Substitutions in a minibinder against a Mirini Lebercilin domain-containing protein

The starting design was an 83-residue minibinder that laid two helices against a helical stretch of a Lebercilin domain-containing protein from Mirini. All structures and binding effects described here were computed rather than observed in an experiment.

Target sequence, possibly a single domain of the protein: MRKKKELCSSFSEALAEQSVRKSELKNKVDALNFRADQVQSQYAQAEIVNKKLCGAMKRLTKKEKDACRSVARMSQELEQIREKIHDTYREQNAYKKKIYNVQTYGC

Starting binder: MVSKEEVKRLVKKLKPVQKDVIDTVNRAPPDKRDEKIELLELLRLNIVILLQAAKGIGSDEDIKELKEALKEADKKLEEVKNQ

The two are predicted to dock like this:
Amino acid sequence: MRKKKELCSSFSEALAEQSVRKSELKNKVDALNFRADQVQSQYAQAEIVNKKLCGAMKRLTKKEKDACRSVARMSQELEQIREKIHDTYREQNAYKKKIYNVQTYGC
Amino acid sequence: MVSKEEVKRLVKKLKPVQKDVIDTVNRAPPDKRDEKIELLELLRLNIVILLQAAKGIGSDEDIKELKEALKEADKKLEEVKNQ
Repeated sequence: MRKKKELCSSFSEALAEQSVRKSELKNKVDALNFRADQVQSQYAQAEIVNKKLCGAMKRLTKKEKDACRSVARMSQELEQIREKIHDTYREQNAYKKKIYNVQTYGC
Repeated sequence: MVSKEEVKRLVKKLKPVQKDVIDTVNRAPPDKRDEKIELLELLRLNIVILLQAAKGIGSDEDIKELKEALKEADKKLEEVKNQ
């Protein structure tokens, strides 16, 4: 195996450092998974239902065109939350790549 | 990631939505009973989903407001079903 692990000071310290780093990265991935999985389905369903509200109000009366303004504001908030959940998954993938690098290259 | 602040903003935006739905139901003609029920069921479902999503995240005050909103929606739905 190549000795291109240039960040490590001694063999014993290198092994300990890699083990700690791998554990820290796995903890971050587990925490991100928990947060994303906890709420993803629920907020996705809320966004779908909220979009249906405006259509259902319009079927009851043509005078309720302005009533959809409040629904639109709520939909914007739900979209922002969906984007943050997406960012969490992207961050998780970045940590998964770091774990792979630690396992493969020692750094 | 969803924070207490994001739950608070959702609760604040839900209140005008619920008011607009109930106002729409109250103004709709008497022959639109099925459509009123459908709209109120969507409102109720929206509140239930938000309450489930907010548990463990939202403040006690925001959770209480969601529960009160659900009670109001259920009461209105029952009123329309009895027309």

On the binder's first helix, Leu10, Leu14 and Val17 covered a largely hydrophobic target patch that included Tyr43, Val71, Met74, Leu78 and Ile81. On its second, Leu39, Leu42 and Leu45 followed the target from Leu60 back to Val49. Salt bridges joined binder Glu6 to target Lys84, binder Arg9 and Lys13 to target Glu77, and binder Glu38 to target Arg59. Each round modified the current lead, meaning the best design up to that point.

1. The opening round put isoleucine in place of Leu14, leucine in place of Pro16, glutamate in place of Asp20 and lysine in place of Leu50. Predicted affinity was far lower, and the starting design stayed. Both original leucines had rested on target Met74, and Asp20 had hydrogen-bonded to target Ser70. The variant could not be placed reliably, so its contacts were unknown. A lysine charge beside Met74 may have been costly, but no substitution was tested separately.

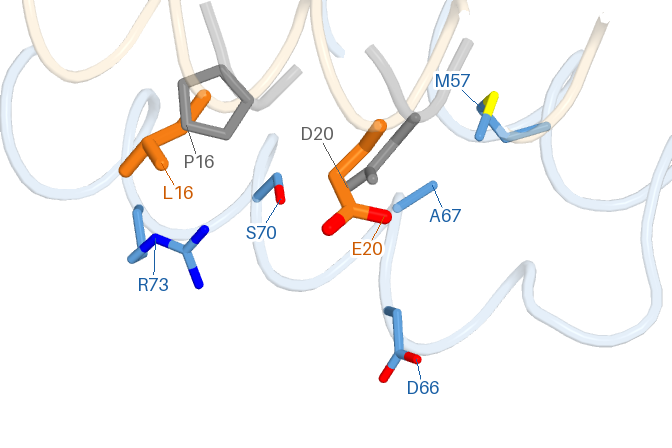
Glutamate in place of Asp20 and leucine in place of Pro16, with old side chains gray, new ones orange, and target Met57, Asp66, Ala67, Ser70 and Arg73 blue. In every panel, a dashed line is a polar contact in that particular model; the text goes by what most predictions agree on, which may be fewer bonds.

2. Valine in place of Pro16, in the first helix, gave higher predicted affinity and became part of the current lead. Either residue only grazed target Ser70, though binder Leu39 gained a contact with target Leu53. Proline cannot donate a backbone hydrogen bond, so the benefit plausibly came from a more regular helix.

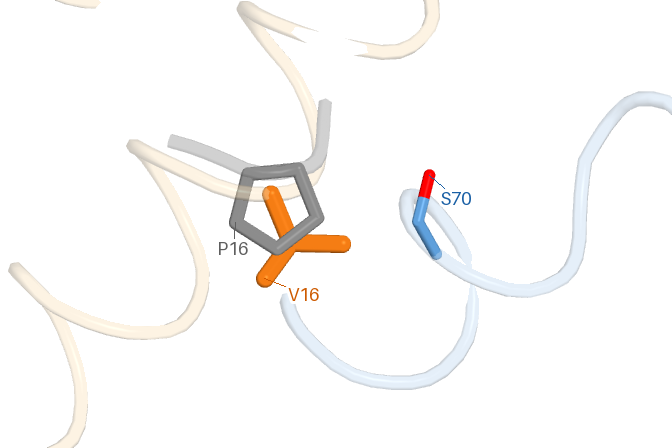
Valine in place of Pro16, beside target Ser70.

3. With serine in place of Val21, predicted affinity was about the same, and valine stayed. Both side chains only brushed target Leu53 and Met57 in this comparison, suggesting that this first-helix position bore little load. Elsewhere, binder Leu50 came off target Met74.

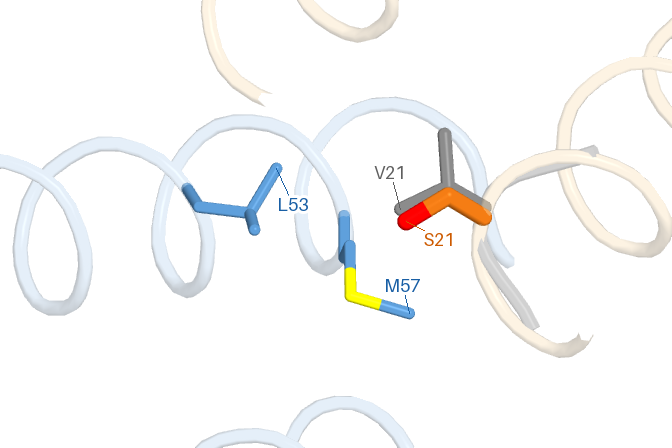
Serine in place of Val21, near target Leu53 and Met57.

4. Glutamine in place of Asn46, in the second helix, made predicted affinity higher and was carried forward. Asparagine had touched target Val49 and hydrogen-bonded to target Asn50. Glutamine kept both interactions, added a hydrogen bond to the backbone of target Ala46, and lay against target Ala46, Leu53 and Met74. Its extra methylene apparently supplied useful reach without sacrificing the amide, although binder Leu39 lost its contact with target Leu53.

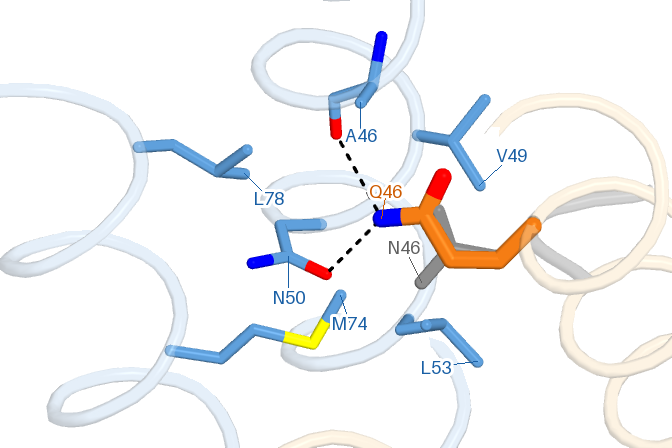
Glutamine in place of Asn46, among target Ala46, Val49, Asn50, Leu53, Met74 and Leu78.

5. Methionine in place of Leu10 left predicted affinity far lower and was dropped. Leucine had nestled among target Tyr43, Met74, Glu77 and Leu78, whereas methionine met target Met74 and Ile81. Binder Val2 also lost target Tyr43, and binder Leu50 lost target Met74. Since both side chains are hydrophobic, leucine's branched shape probably mattered here.

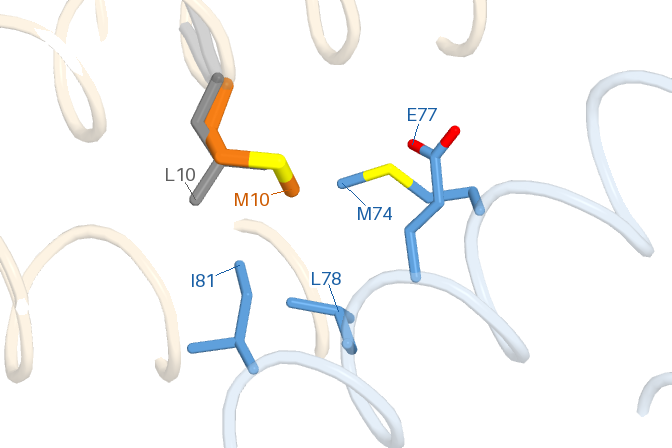
Methionine in place of Leu10, with the old binder overlaid on the new pose, near target Met74, Glu77, Leu78 and Ile81.

6. Next came leucine in place of Lys13, which left predicted affinity essentially unchanged and was not kept. Leucine preserved the first helix's packing against target Arg73, Met74 and Glu77 but gave up the salt bridge to that glutamate. Lysine's hydrocarbon stem may therefore have been at least as useful as its charge.

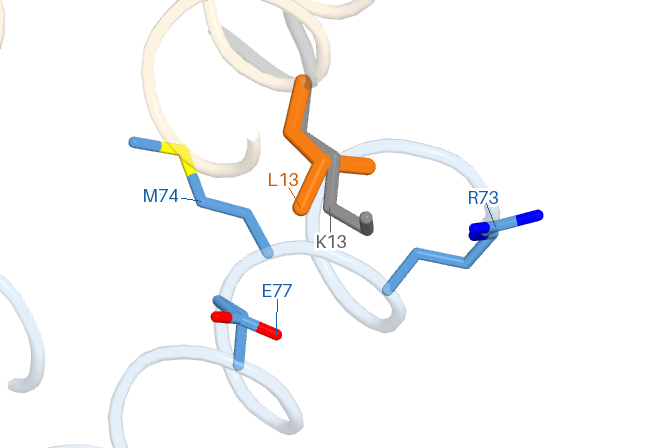
Leucine in place of Lys13, beside target Arg73, Met74 and Glu77.

7. Isoleucine in place of Thr24 produced similar predicted affinity, so the current lead stood. Late in the first helix, threonine had touched target Leu60, and isoleucine extended to target Met57 and Thr61 as well. The broader contact brought no evident benefit by itself.

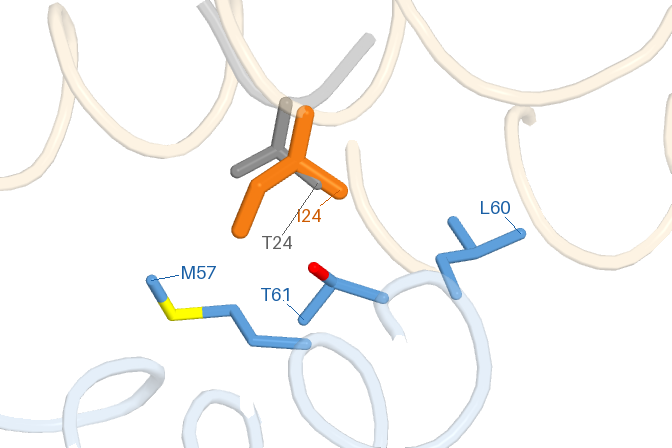
Isoleucine in place of Thr24, with target Met57, Leu60 and Thr61.

8. This round combined glutamate in place of Lys4, aspartate in place of Glu6, isoleucine in place of Thr24 and glutamine in place of Leu50. Predicted affinity was higher, and all four entered the current lead. Binder position 4 had no lasting target contact either way. Asp6 retained the salt bridge to target Lys84 and added packing against target Ile81, Ile24 again spanned target Met57, Leu60 and Thr61, and Gln50 stayed against target Met74. Binder Val2 also reached target Ile85, while binder Arg9 came near the like-charged target Lys84. No single substitution could be credited, and Ile24 alone had been neutral.

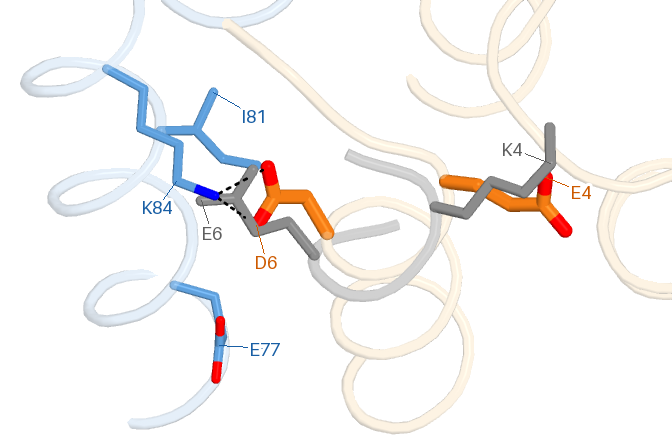
Aspartate in place of Glu6 and glutamate in place of Lys4, with target Glu77, Ile81 and Lys84.

9. Leucine in place of Ser3, phenylalanine in place of Asp6, aspartate in place of Glu35 and valine in place of Leu43 were tried together. Predicted affinity held level, and none was kept. Phe6 traded the salt bridge for added packing against target Gln80, and Leu3 settled against target Lys84. Asp35 still met target Leu60, and Val43 remained marginal. Binder Arg9 gained a hydrogen bond to target Gln80, but the binder's N-terminus released target Arg35, Tyr43 and Thr88. Gains and losses may have cancelled.

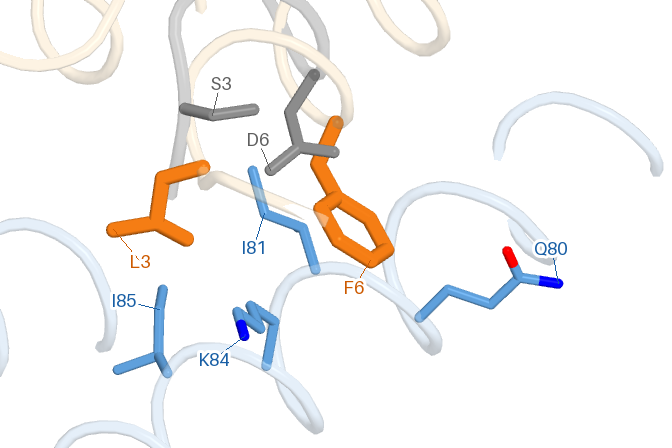
Phenylalanine in place of Asp6 and leucine in place of Ser3, near target Gln80, Ile81, Lys84 and Ile85.

10. Arginine in place of Leu45 made no appreciable difference to predicted affinity, and leucine stayed. Both leaned on target Val49 from the second helix, arginine presumably using its aliphatic stem.

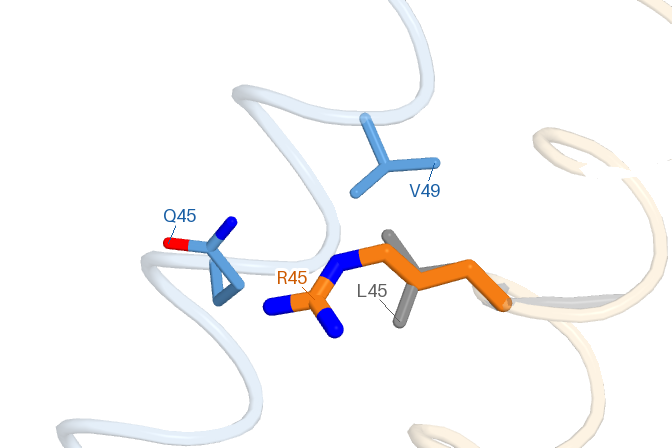
Arginine in place of Leu45, beside target Gln45 and Val49.

11. The next variant carried valine in place of Leu14, leucine in place of Ile24, tyrosine in place of Ile49 and leucine in place of Gln52. Its predicted affinity roughly matched that of the current lead, which was retained. Val14 and Leu24 kept their predecessors' partners. Tyr49 exchanged target Ala46 for Val49, and Leu52 closed onto target Gln42. Binder Arg27 gained a salt bridge to target Glu64, while contacts around target Leu60 were reshuffled and binder Val16 left target Ser70.

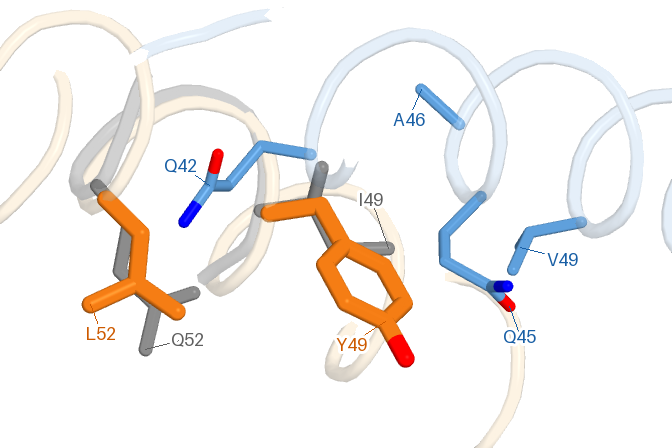
Tyrosine in place of Ile49 and leucine in place of Gln52, with target Gln42, Gln45, Ala46 and Val49.

12. With asparagine in place of Arg9, predicted affinity hardly moved, and arginine remained. Asparagine still touched target Glu77 but formed no salt bridge, and binder Asp6 now sat near that same negative charge. Removing the repulsion between arginine and target Lys84 may have compensated.

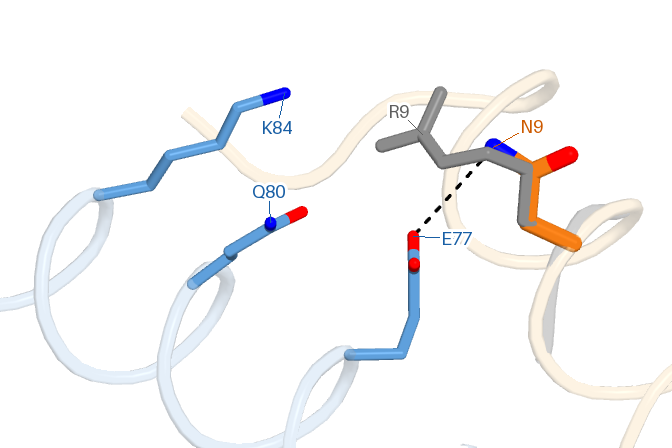
Asparagine in place of Arg9, near target Glu77, Gln80 and Lys84.

13. Tyrosine in place of Met1, proline in place of Lys36, phenylalanine in place of Leu42 and valine in place of Ala53 came as a set. Predicted affinity was far lower, and the set was discarded. The binder adopted a different pose: its position 42 moved from target Lys52 and Leu53 to Ile85 and Tyr89, and its position 53 from target Gln42 and Tyr43 to Tyr95 and Ile99. Pro36 met target Leu78, and Tyr1 lacked methionine's hold on target Arg35 and Thr88. Proline may have distorted the second helix, or the bulkier side chains may not have fitted the original site.

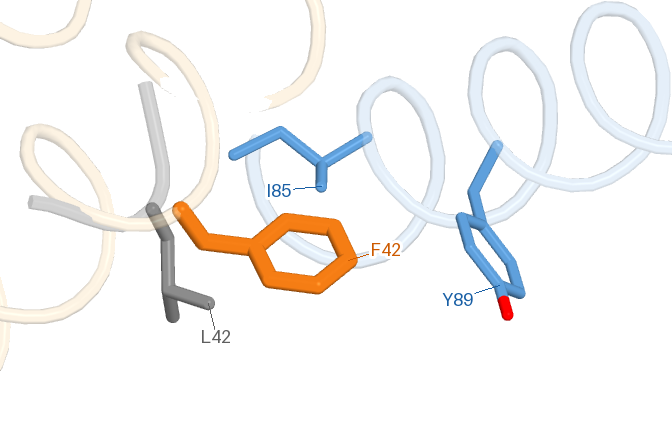
Phenylalanine in place of Leu42, with the old binder overlaid on the new pose, beside target Ile85 and Tyr89.

14. This round put threonine in place of Asp6, phenylalanine in place of Leu10, tyrosine in place of Lys13 and serine in place of Glu38. Predicted affinity came out lower, so the current lead stood. The aromatic residues kept the old packing partners, but the salt bridges from binder positions 6, 13 and 38 to target Lys84, Glu77 and Arg59 disappeared. Losing them together was a plausible cause, though crowding by Phe10 could not be excluded.

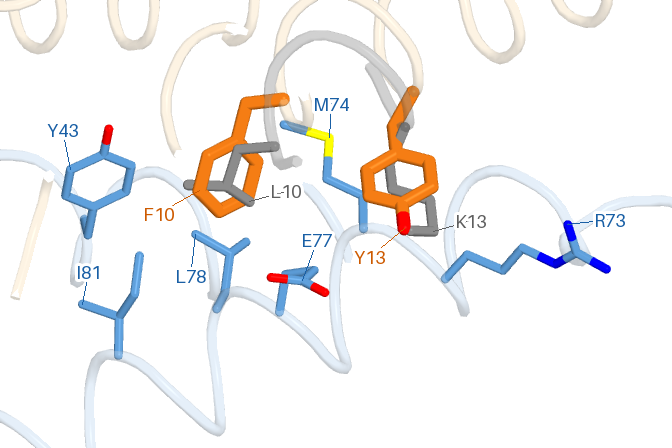
Phenylalanine in place of Leu10 and tyrosine in place of Lys13, among target Tyr43, Arg73, Met74, Glu77, Leu78 and Ile81.

15. Threonine in place of Ile57 gave comparable predicted affinity and was not adopted. This loop position skimmed target Val39 before and target Arg35 afterward, so it probably contributed little.

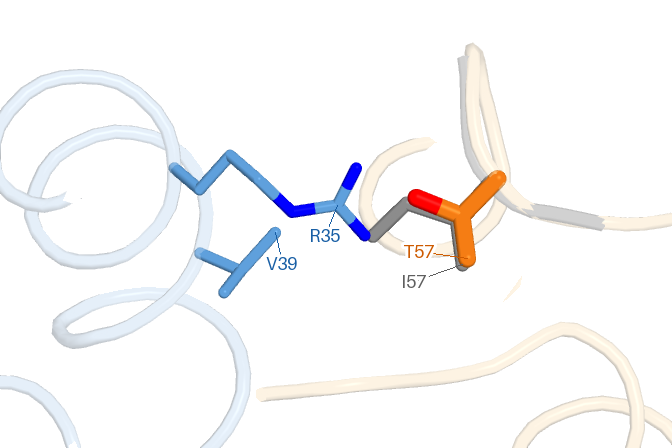
Threonine in place of Ile57, near target Arg35 and Val39.

16. Threonine in place of Lys13 was joined by isoleucine in place of Val17, tyrosine in place of Leu43 and leucine in place of Gln52. Predicted affinity stayed about even, and none was carried forward. Thr13 hydrogen-bonded to target Glu77, perhaps offsetting the loss of that residue's salt bridges to binder Lys13 and Arg9. Ile17 covered target Ser70, Val71 and Met74 as valine had, while Tyr43 and Leu52 of the binder remained peripheral.

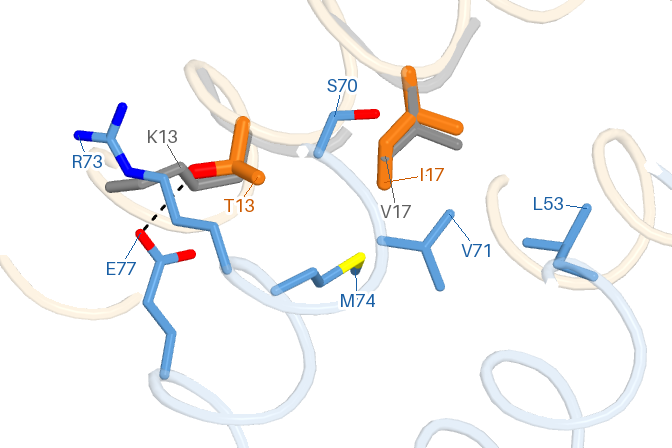
Threonine in place of Lys13 and isoleucine in place of Val17, with target Leu53, Ser70, Val71, Arg73, Met74 and Glu77.

The best design overall came from round 8 and had far higher predicted affinity than the start. It carried Glu4, Asp6, Val16, Ile24, Gln46 and Gln50, and its interface was modelled with confidence.

Final binder: MVSEEDVKRLVKKLKVVQKDVIDIVNRAPPDKRDEKIELLELLRLQIVIQLQAAKGIGSDEDIKELKEALKEADKKLEEVKNQ

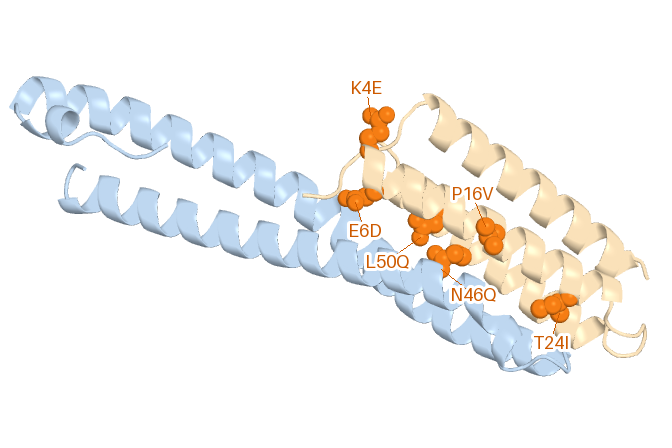
The whole final complex, with the target pale blue, the binder pale orange and side chains that differ from the start as orange spheres.

For this target, the predictions favored two unbroken helices covering the hydrophobic surface around target Met74 and along target Val49 to Leu60. The clearest binder preferences, each isolated by a single substitution, were leucine over methionine at position 10, valine over proline at 16, and glutamine over asparagine at 46, where the longer amide combined packing with hydrogen bonds. Aliphatic side chains at binder positions 14, 17, 39 and 42 supplied further packing, and acidic ones at 6 and 38 paired with target Lys84 and Arg59. Binder positions 9, 13, 21, 24, 45 and 57 tolerated different chemistry.

Besides methionine at binder position 10, the predictions argued against removing salt bridges at 6, 13 and 38 together, placing lysine at 50, introducing proline into the second helix, or enlarging 42 and 53. Those latter cautions came only from combined substitutions and remained tentative.